Biochemist: The starting design is an 81-residue minibinder, and its target is a PEGA domain-containing protein from unclassified Acidobacteriota.

Target, possibly one domain of the protein: MKLSPRLALAVLPALVLAVGGCRQHAWDGECDAVVLNTSQCAVTVFVDGWEAVTVEPDRTRTVDNIGSGRHILESKDPTGRLLERRYIELRGGEDYYWHIDSCAPQ

Starting design: QFRRLERFLYRIDKESERIVRRLRARGAFGSVEAFRSRMERLERRAAELYRRARAGEIGPRAYERELAELERELEAIVRAA

Modelled complex:
């Protein structure tokens, strides 16, 4: 069988994935956003335009692995109305704590 | 000033996820509901403490006492799971 080198090709992709999995600067710089909701409504949080988590009243949820640097955080009520937009900057290894205590637009 | 309580709330979320995943993997689904209920009650107590502390409605000694109680309860819940 002249296609035995395909095992070598399969190994190469595995090696590339292992090296690619060593994104040390992103992993070392990765931050979490911790959302503490003490308001009376469920709040949906968006990070850099992506829907991340919905946090029920009196609950705390974490958005994992939001890289270091600048981010745009948005919160919306259950009807999709924007409540707050925040511009933040995180250092590597820094977690961001966001306390949401109102269902009113900011 | 409130970083210890903020970290505690973060820990509740992470421990809840970790332990529920472990219980489900073992097929202990009845234990999942009991565990979640205990953790959600603890989380609500912590959120209430956070609200009062941010509003200046609790003195520092009472704050530290209540937080220590919450921390001991979390350890007991995690140990029992």
């Amino acid at each position: 069988m002249k296609l035995s080198p395909r095992l070598a090709l399969a190994v190469l992709p595995a090696l590339v994935l292992a090296v690619g999995g060593c994104r040390q600067h992103a992993w070392d710089g990765e931050c979490d956003a911790v959302v503490l909701n003490t308001s009376q409504c469920a709040v949906t949080v968006f990070v850099d335009g992506w829907e991340a988590v919905t946090v029920e009243p009196d609950r705390t949820r974490t958005v994992d692995n939001i890289g270091s640097g600048r981010h745009i955080l948005e919160s919306k009520d259950p009807t999709g109305r924007l409540l707050e937009r925040r511009y933040i900057e995180l250092r590597g290894g820094e977690d961001y704590y966001w306390h949401i205590d109102s269902c009113a637009p900011q | 000033q409130f970083r210890r309580l903020e970290r505690f709330l973060y820990r509740i979320d992470k421990e809840s996820e970790r332990i529920v995943r472990r219980l489900r993997a073992r097929g202990a689904f009845g234990s999942v509901e009991a565990f979640r209920s205990r953790m959600e009650r603890l989380e609500r107590r912590a959120a209430e403490l956070y609200r009062r502390a941010r509003a200046g409605e609790i003195g520092p000694r009472a704050y530290e006492r209540e937080l220590a109680e919450l921390e001991r309860e979390l350890e007991a819940i995690v140990r029992a799971a």

How does the binder sit?

Structural biologist: All the structures and effects here come from computation, not experiment. Two helices lie against the target's strands and nearby loops. On helix 1, Leu9 rests on target Leu36 and Thr60, while Asp13 and Lys14 pair with target Arg61 and Asp64, respectively. On helix 2, Glu40 and Glu43 engage target Arg59, and Tyr50 lies against target Leu36 and His99. Each mutant is built on and compared with the best design so far, the incumbent.

Biochemist: What is the expected effect of D13E/E43S on binding?

Structural biologist: It is expected to diminish binding. Binder Asp13 forms a salt bridge with target Arg61 and hydrogen bonds with Thr62. Binder Glu43 bridges target Arg59 and Arg61 and hydrogen-bonds to the Thr60 backbone. The mutant cannot be placed reliably, and either substitution could be responsible.

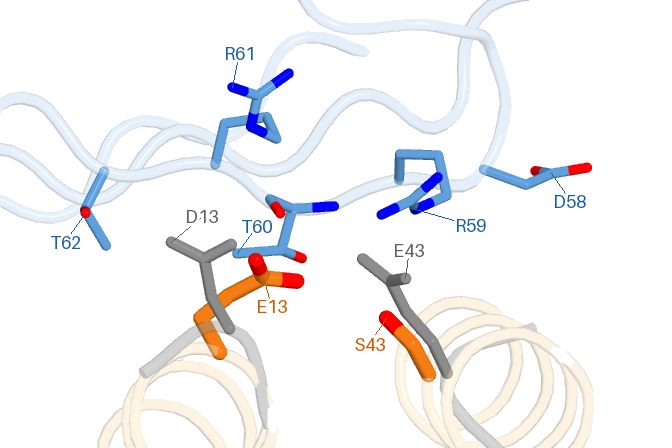
D13E/E43S, with old side chains gray, new ones orange, and target residues Asp58 through Thr62 blue. The close-ups each come from a single predicted structure, whose polar contacts are dashed; only those that persist from model to model count as bonds in the text.

Biochemist: Would Y50V be expected to bind less well than the incumbent?

Structural biologist: Yes, weaker binding is predicted. Valine still touches target Leu36 and His99, and binder Arg54 gains a salt bridge to target Asp101. The contacts alone don't explain the loss, though valine probably covers that surface less fully than an aromatic ring.

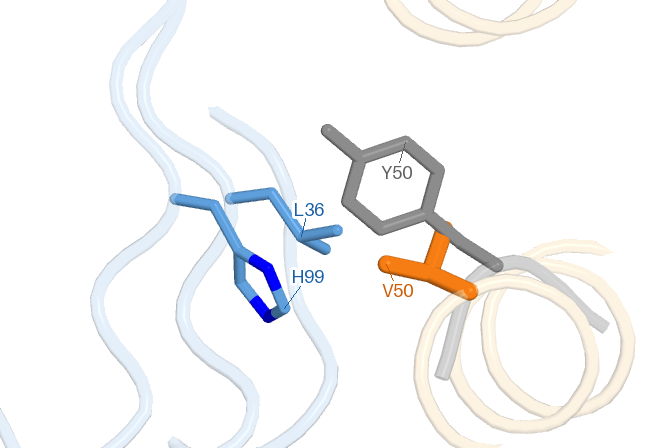
Y50V beside target Leu36 and His99.

Biochemist: Does E43D sacrifice predicted binding strength?

Structural biologist: Yes, a great deal of predicted strength is lost, and no dependable pose emerges. Aspartate keeps the charge but is one methylene shorter, so it may be unable to reach both the target arginines and the Thr60 backbone.

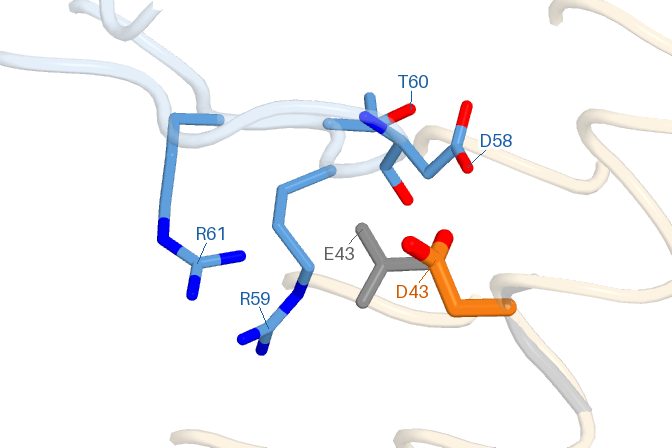
E43D laid onto the earlier design's pose, near target Arg59, Thr60 and Arg61.

Biochemist: Is Y50A/R51Q predicted to bind more tightly or more loosely?

Structural biologist: Far more loosely, by prediction, with its placement uncertain. Helix 2 gives up both the ring against target Leu36 and His99 and the positive charge paired with target Asp58. Their shares of the loss can't be separated.

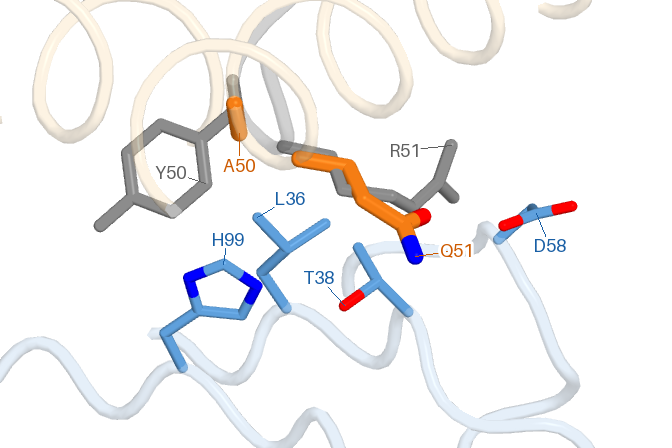
Y50A/R51Q with target Leu36, Thr38, Asp58 and His99.

Biochemist: What should we expect from E6M/A47K?

Structural biologist: Greatly diminished binding is expected. In the incumbent, Glu6 lies against target Tyr97 and Ala47 against target Asp58. Lysine near aspartate sounds attractive, but the mutant has no trustworthy pose to show what either substitution does.

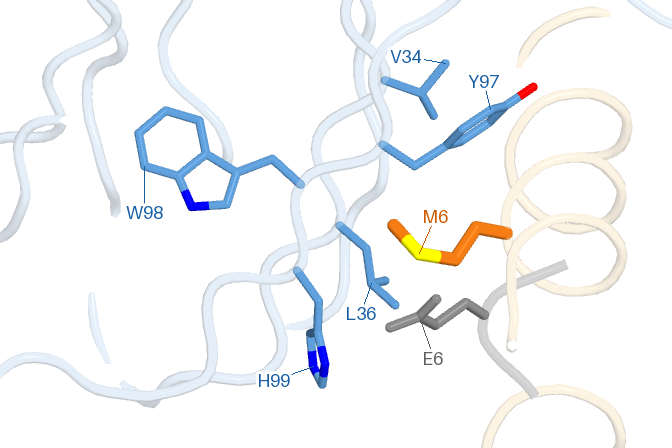
E6M with target Val34, Leu36, Tyr97, Trp98 and His99.

Biochemist: Would E43H be expected to bind less well?

Structural biologist: Yes, much weaker binding is predicted, and the binding geometry is unresolved. Histidine is mostly neutral, so it presumably cannot replace glutamate's salt bridges to target Arg59 and Arg61.

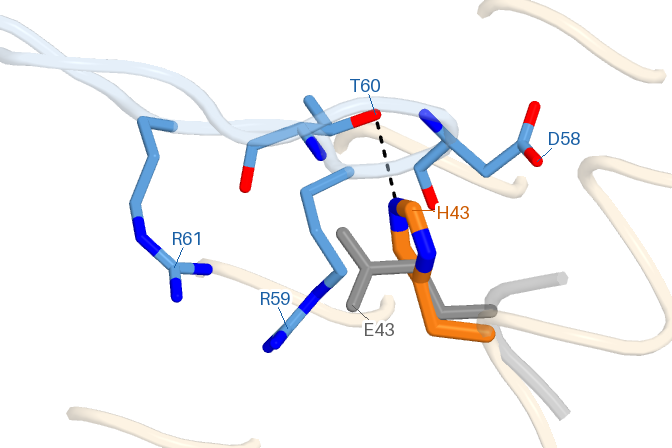
E43H beside target Asp58 through Arg61.

Biochemist: Does E17Q/R54Y cost any strength?

Structural biologist: No, predicted strength improves, and this becomes the incumbent. On helix 1, Glu17 sits near the like-charged target Asp64; glutamine makes no steady contact but plausibly removes that repulsion. On helix 2, Tyr54 leans on target His99, as arginine does. This mutant alone can't assign the credit.

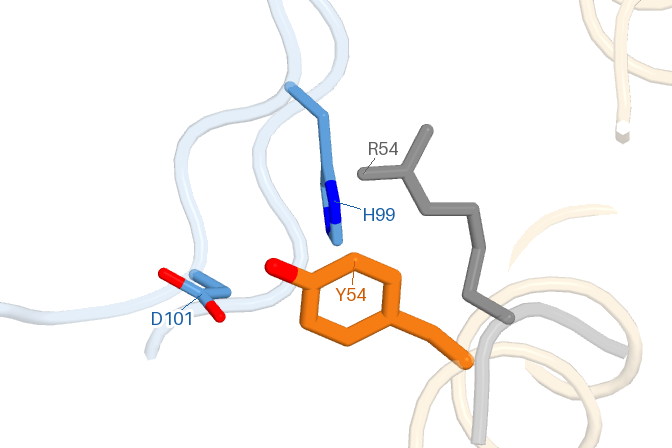
R54Y beside target His99 and Asp101.

Biochemist: Is E43Q/R51Y tighter or looser than that new incumbent?

Structural biologist: Much looser in the prediction, with no convincing bound arrangement. The substitutions remove the charges that pair with the target's arginines and Asp58, and either loss could matter.

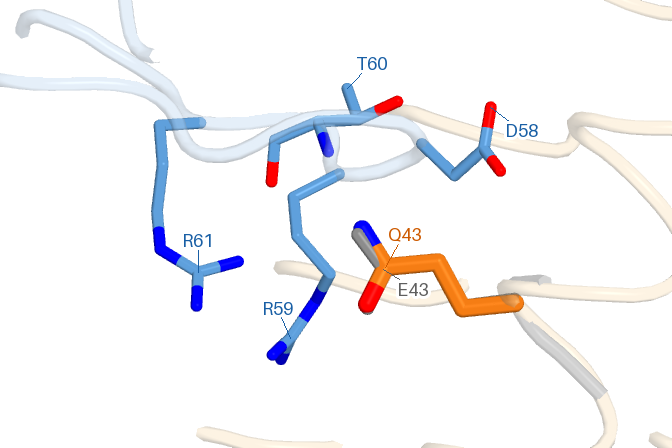
E43Q laid onto the earlier design's pose, with target Asp58 through Arg61.

Biochemist: What is the expected effect of Y10K?

Structural biologist: It is expected to enhance binding greatly. Tyr10, on helix 1, hydrogen-bonds to target Asp32 and touches Val34 and Thr62. Lysine lies along target Asp32 and Val34 and forms salt bridges with both Asp32 and Asp95. Its hydrocarbon stem apparently preserves packing while its charged tip suits the acidic pair. The incumbent now carries Y10K/E17Q/R54Y.

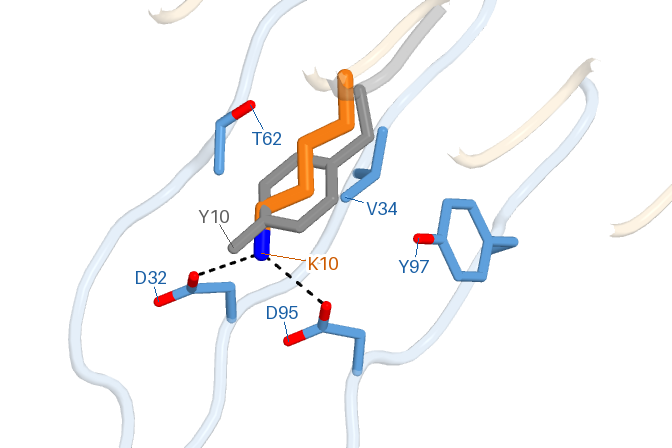
Y10K among target Asp32, Val34, Thr62, Asp95 and Tyr97.

Biochemist: Would E40N/E43T be expected to bind less well?

Structural biologist: Yes, far weaker binding is predicted, without a reliable pose. Both helix 2 glutamates form salt bridges with target Arg59, so neutralizing them together probably leaves it without a charged partner.

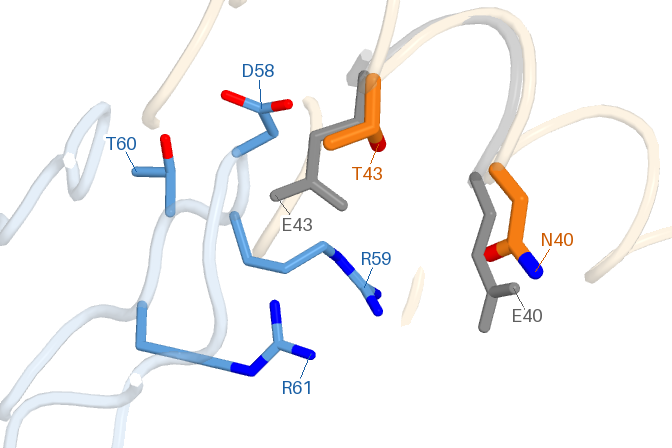
E40N/E43T laid onto the earlier design's pose, near target Asp58 through Arg61.

Biochemist: Does A47L sacrifice strength?

Structural biologist: No, predicted strength is preserved. From helix 2, alanine touches only target Asp58, whereas leucine also reaches Leu36, Thr38 and Arg59. There seems to be room for it, but the added contacts bring no clear benefit, and the incumbent keeps alanine.

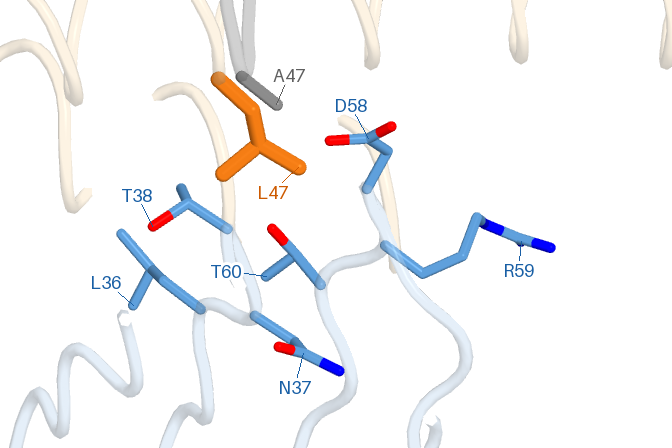
A47L with target Leu36, Thr38, Asp58 and Arg59.

Biochemist: As modelled, does the reversion Y54R bind more tightly or more loosely?

Structural biologist: Neither; it is predicted to bind about as well, so tyrosine stays. Arginine retains the contact with target His99 and adds a hydrogen bond to it, while binder Glu6 gains contact with target Leu36. This suggests E17Q supplied the earlier gain, although the comparison now includes binder Lys10.

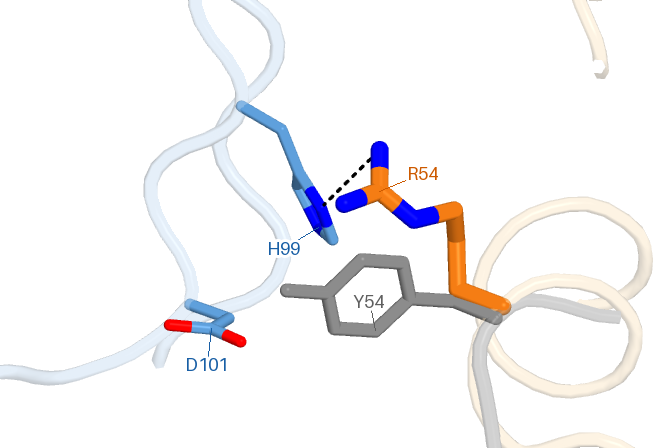
Y54R beside target His99 and Asp101.

Biochemist: What effect is expected from L9F/Y54R?

Structural biologist: Binding is expected to fall sharply. Arg54 again hydrogen-bonds to target His99, and since Y54R alone changes little, L9F is the likely cause. Phenylalanine meets the same target Leu36 and Thr60 as leucine, so the contacts offer no explanation; perhaps the larger, rigid ring fits poorly.

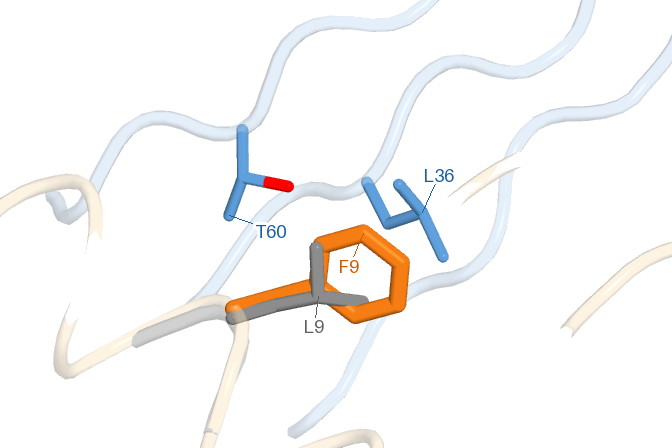
L9F beside target Leu36 and Thr60.

Biochemist: Is E43K/Y54R predicted to bind less well than the incumbent?

Structural biologist: Yes, much weaker binding is expected, and the binder's position is uncertain. With Y54R tolerated alone, suspicion falls on E43K, which replaces the partner of target Arg59 with a charge likely to repel it.

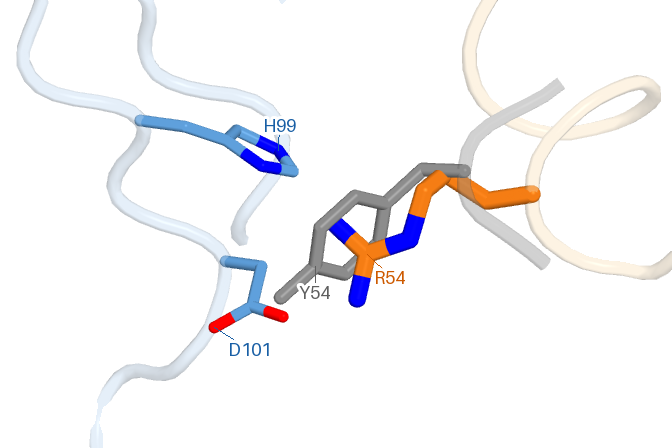
Y54R laid onto the earlier design's pose, with target His99 and Asp101.

Biochemist: Does E40N alone give up strength?

Structural biologist: No, computed strength holds, and the incumbent stands. The salt bridge to target Arg59 becomes a hydrogen bond, which seems sufficient while binder Glu43 still supplies a negative charge.

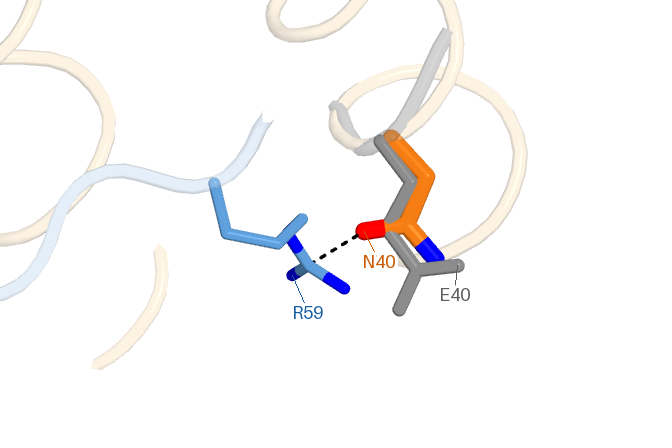
E40N beside target Arg59.

Biochemist: And is E43Q alone tighter or looser?

Structural biologist: Looser, as modelled. Glutamine has glutamate's length, stays against target Arg59 and hydrogen-bonds to it. However, the salt bridge and the bond to the target's Thr60 backbone disappear, suggesting that reach without charge is not enough.

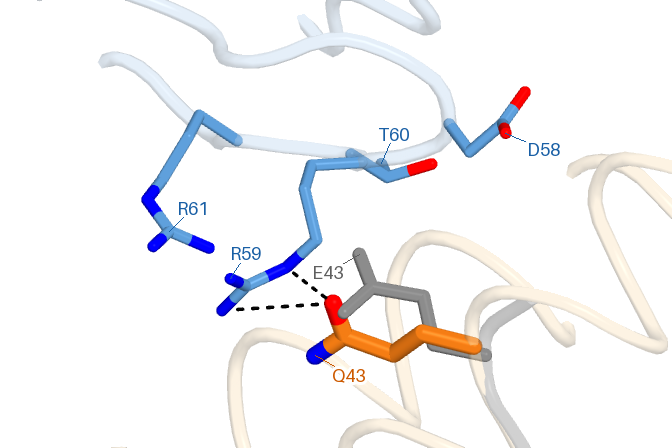
E43Q with target Arg59, Thr60 and Arg61.

Biochemist: What is E43T alone expected to do?

Structural biologist: It is expected to diminish binding. Threonine touches target Asp58 and Arg59 but makes neither the salt bridge nor the backbone bond, and the binder shifts. Its Ala47 leaves target Asp58, and its Tyr50 leaves target Leu36 and His99. Binder Ile12 now meets target Thr60, and binder Arg36 presses against the like-charged target Arg59. The loss is smaller than with E40N/E43T, so binder Glu40 may matter more once Glu43 is gone.

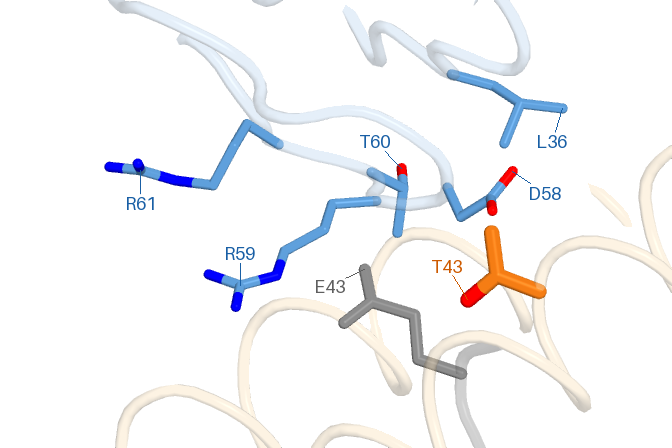
E43T with target Leu36 and Asp58 through Arg61.

Biochemist: Would E43W be expected to bind less well?

Structural biologist: Yes, far weaker binding is predicted, with no credible docking arrangement. A bulky, neutral indole presumably cannot reproduce the carboxylate's interactions with target Arg59 and the Thr60 backbone.

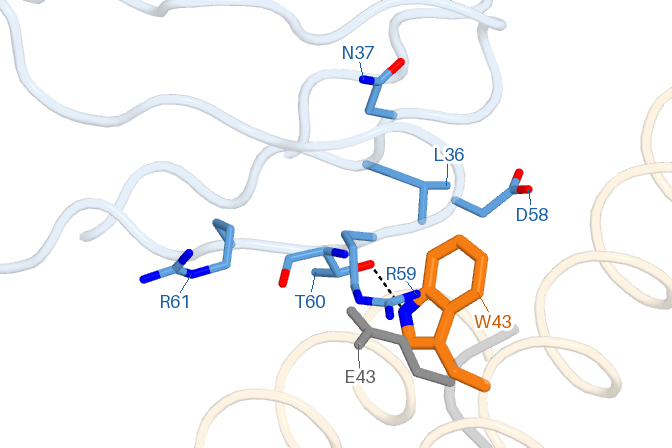
E43W among target Leu36, Asn37 and Asp58 through Arg61.

Biochemist: Does D13L/E43M sacrifice strength?

Structural biologist: Yes, the predicted sacrifice is large, and the pose is undetermined. Hydrophobic side chains replace the acids that engage target Arg59 through Thr62. Neither can form a salt bridge, though their separate effects are unknown.

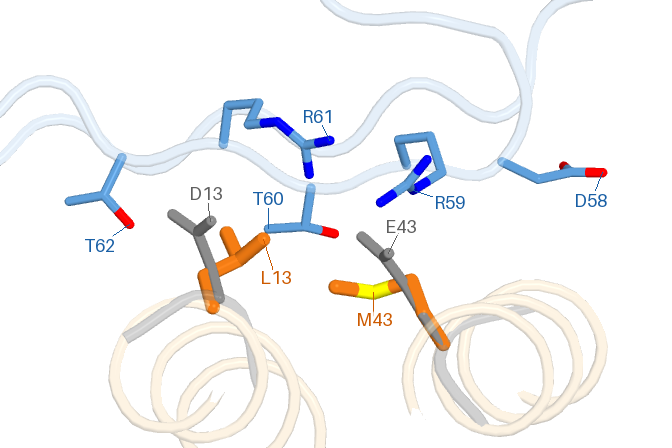
D13L/E43M laid onto the earlier design's pose, with target Asp58 through Thr62.

Biochemist: Which design is best overall?

Structural biologist: The one carrying Y10K/E17Q/R54Y. It is predicted to bind far better than the starting design, and its interface is modelled with confidence.

Final design: QFRRLERFLKRIDKESQRIVRRLRARGAFGSVEAFRSRMERLERRAAELYRRAYAGEIGPRAYERELAELERELEAIVRAA

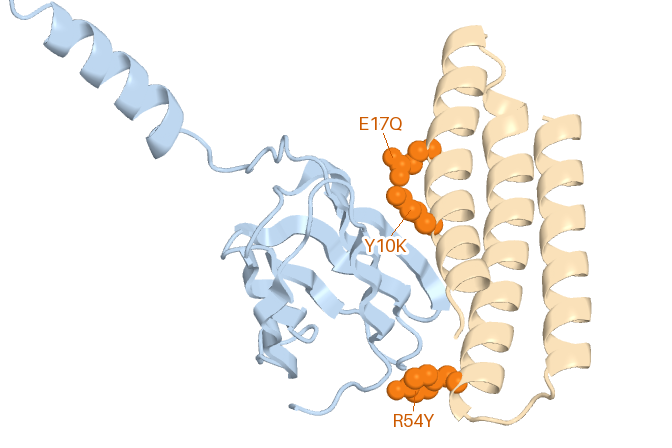
The final complex, with the target pale blue, the binder pale orange and the Y10K/E17Q/R54Y side chains as orange spheres.

Biochemist: So what does this target want from a binder?

Structural biologist: The predictions favor charges matched to each patch of its surface. On helix 1, they favor lysine at position 10 for target Asp32 and Asp95, leucine over phenylalanine at 9, and probably a neutral residue at 17, near target Asp64. On helix 2, they favor glutamate at 43, apparently for both its charge and its reach toward target Arg59 and the Thr60 backbone, and tyrosine over valine at 50, against target Leu36 and His99.

Binder Asp13, Lys14 and Arg51 also form salt bridges that look worth keeping, though none is tested alone. There is more freedom at binder positions 40, 47 and 54, which individually tolerate asparagine, leucine and arginine, respectively. The predictions argue against a bulky ring at 9, a small side chain at 50, probably an acid at 17, and above all replacing Glu43, since every mutant that does so fares worse.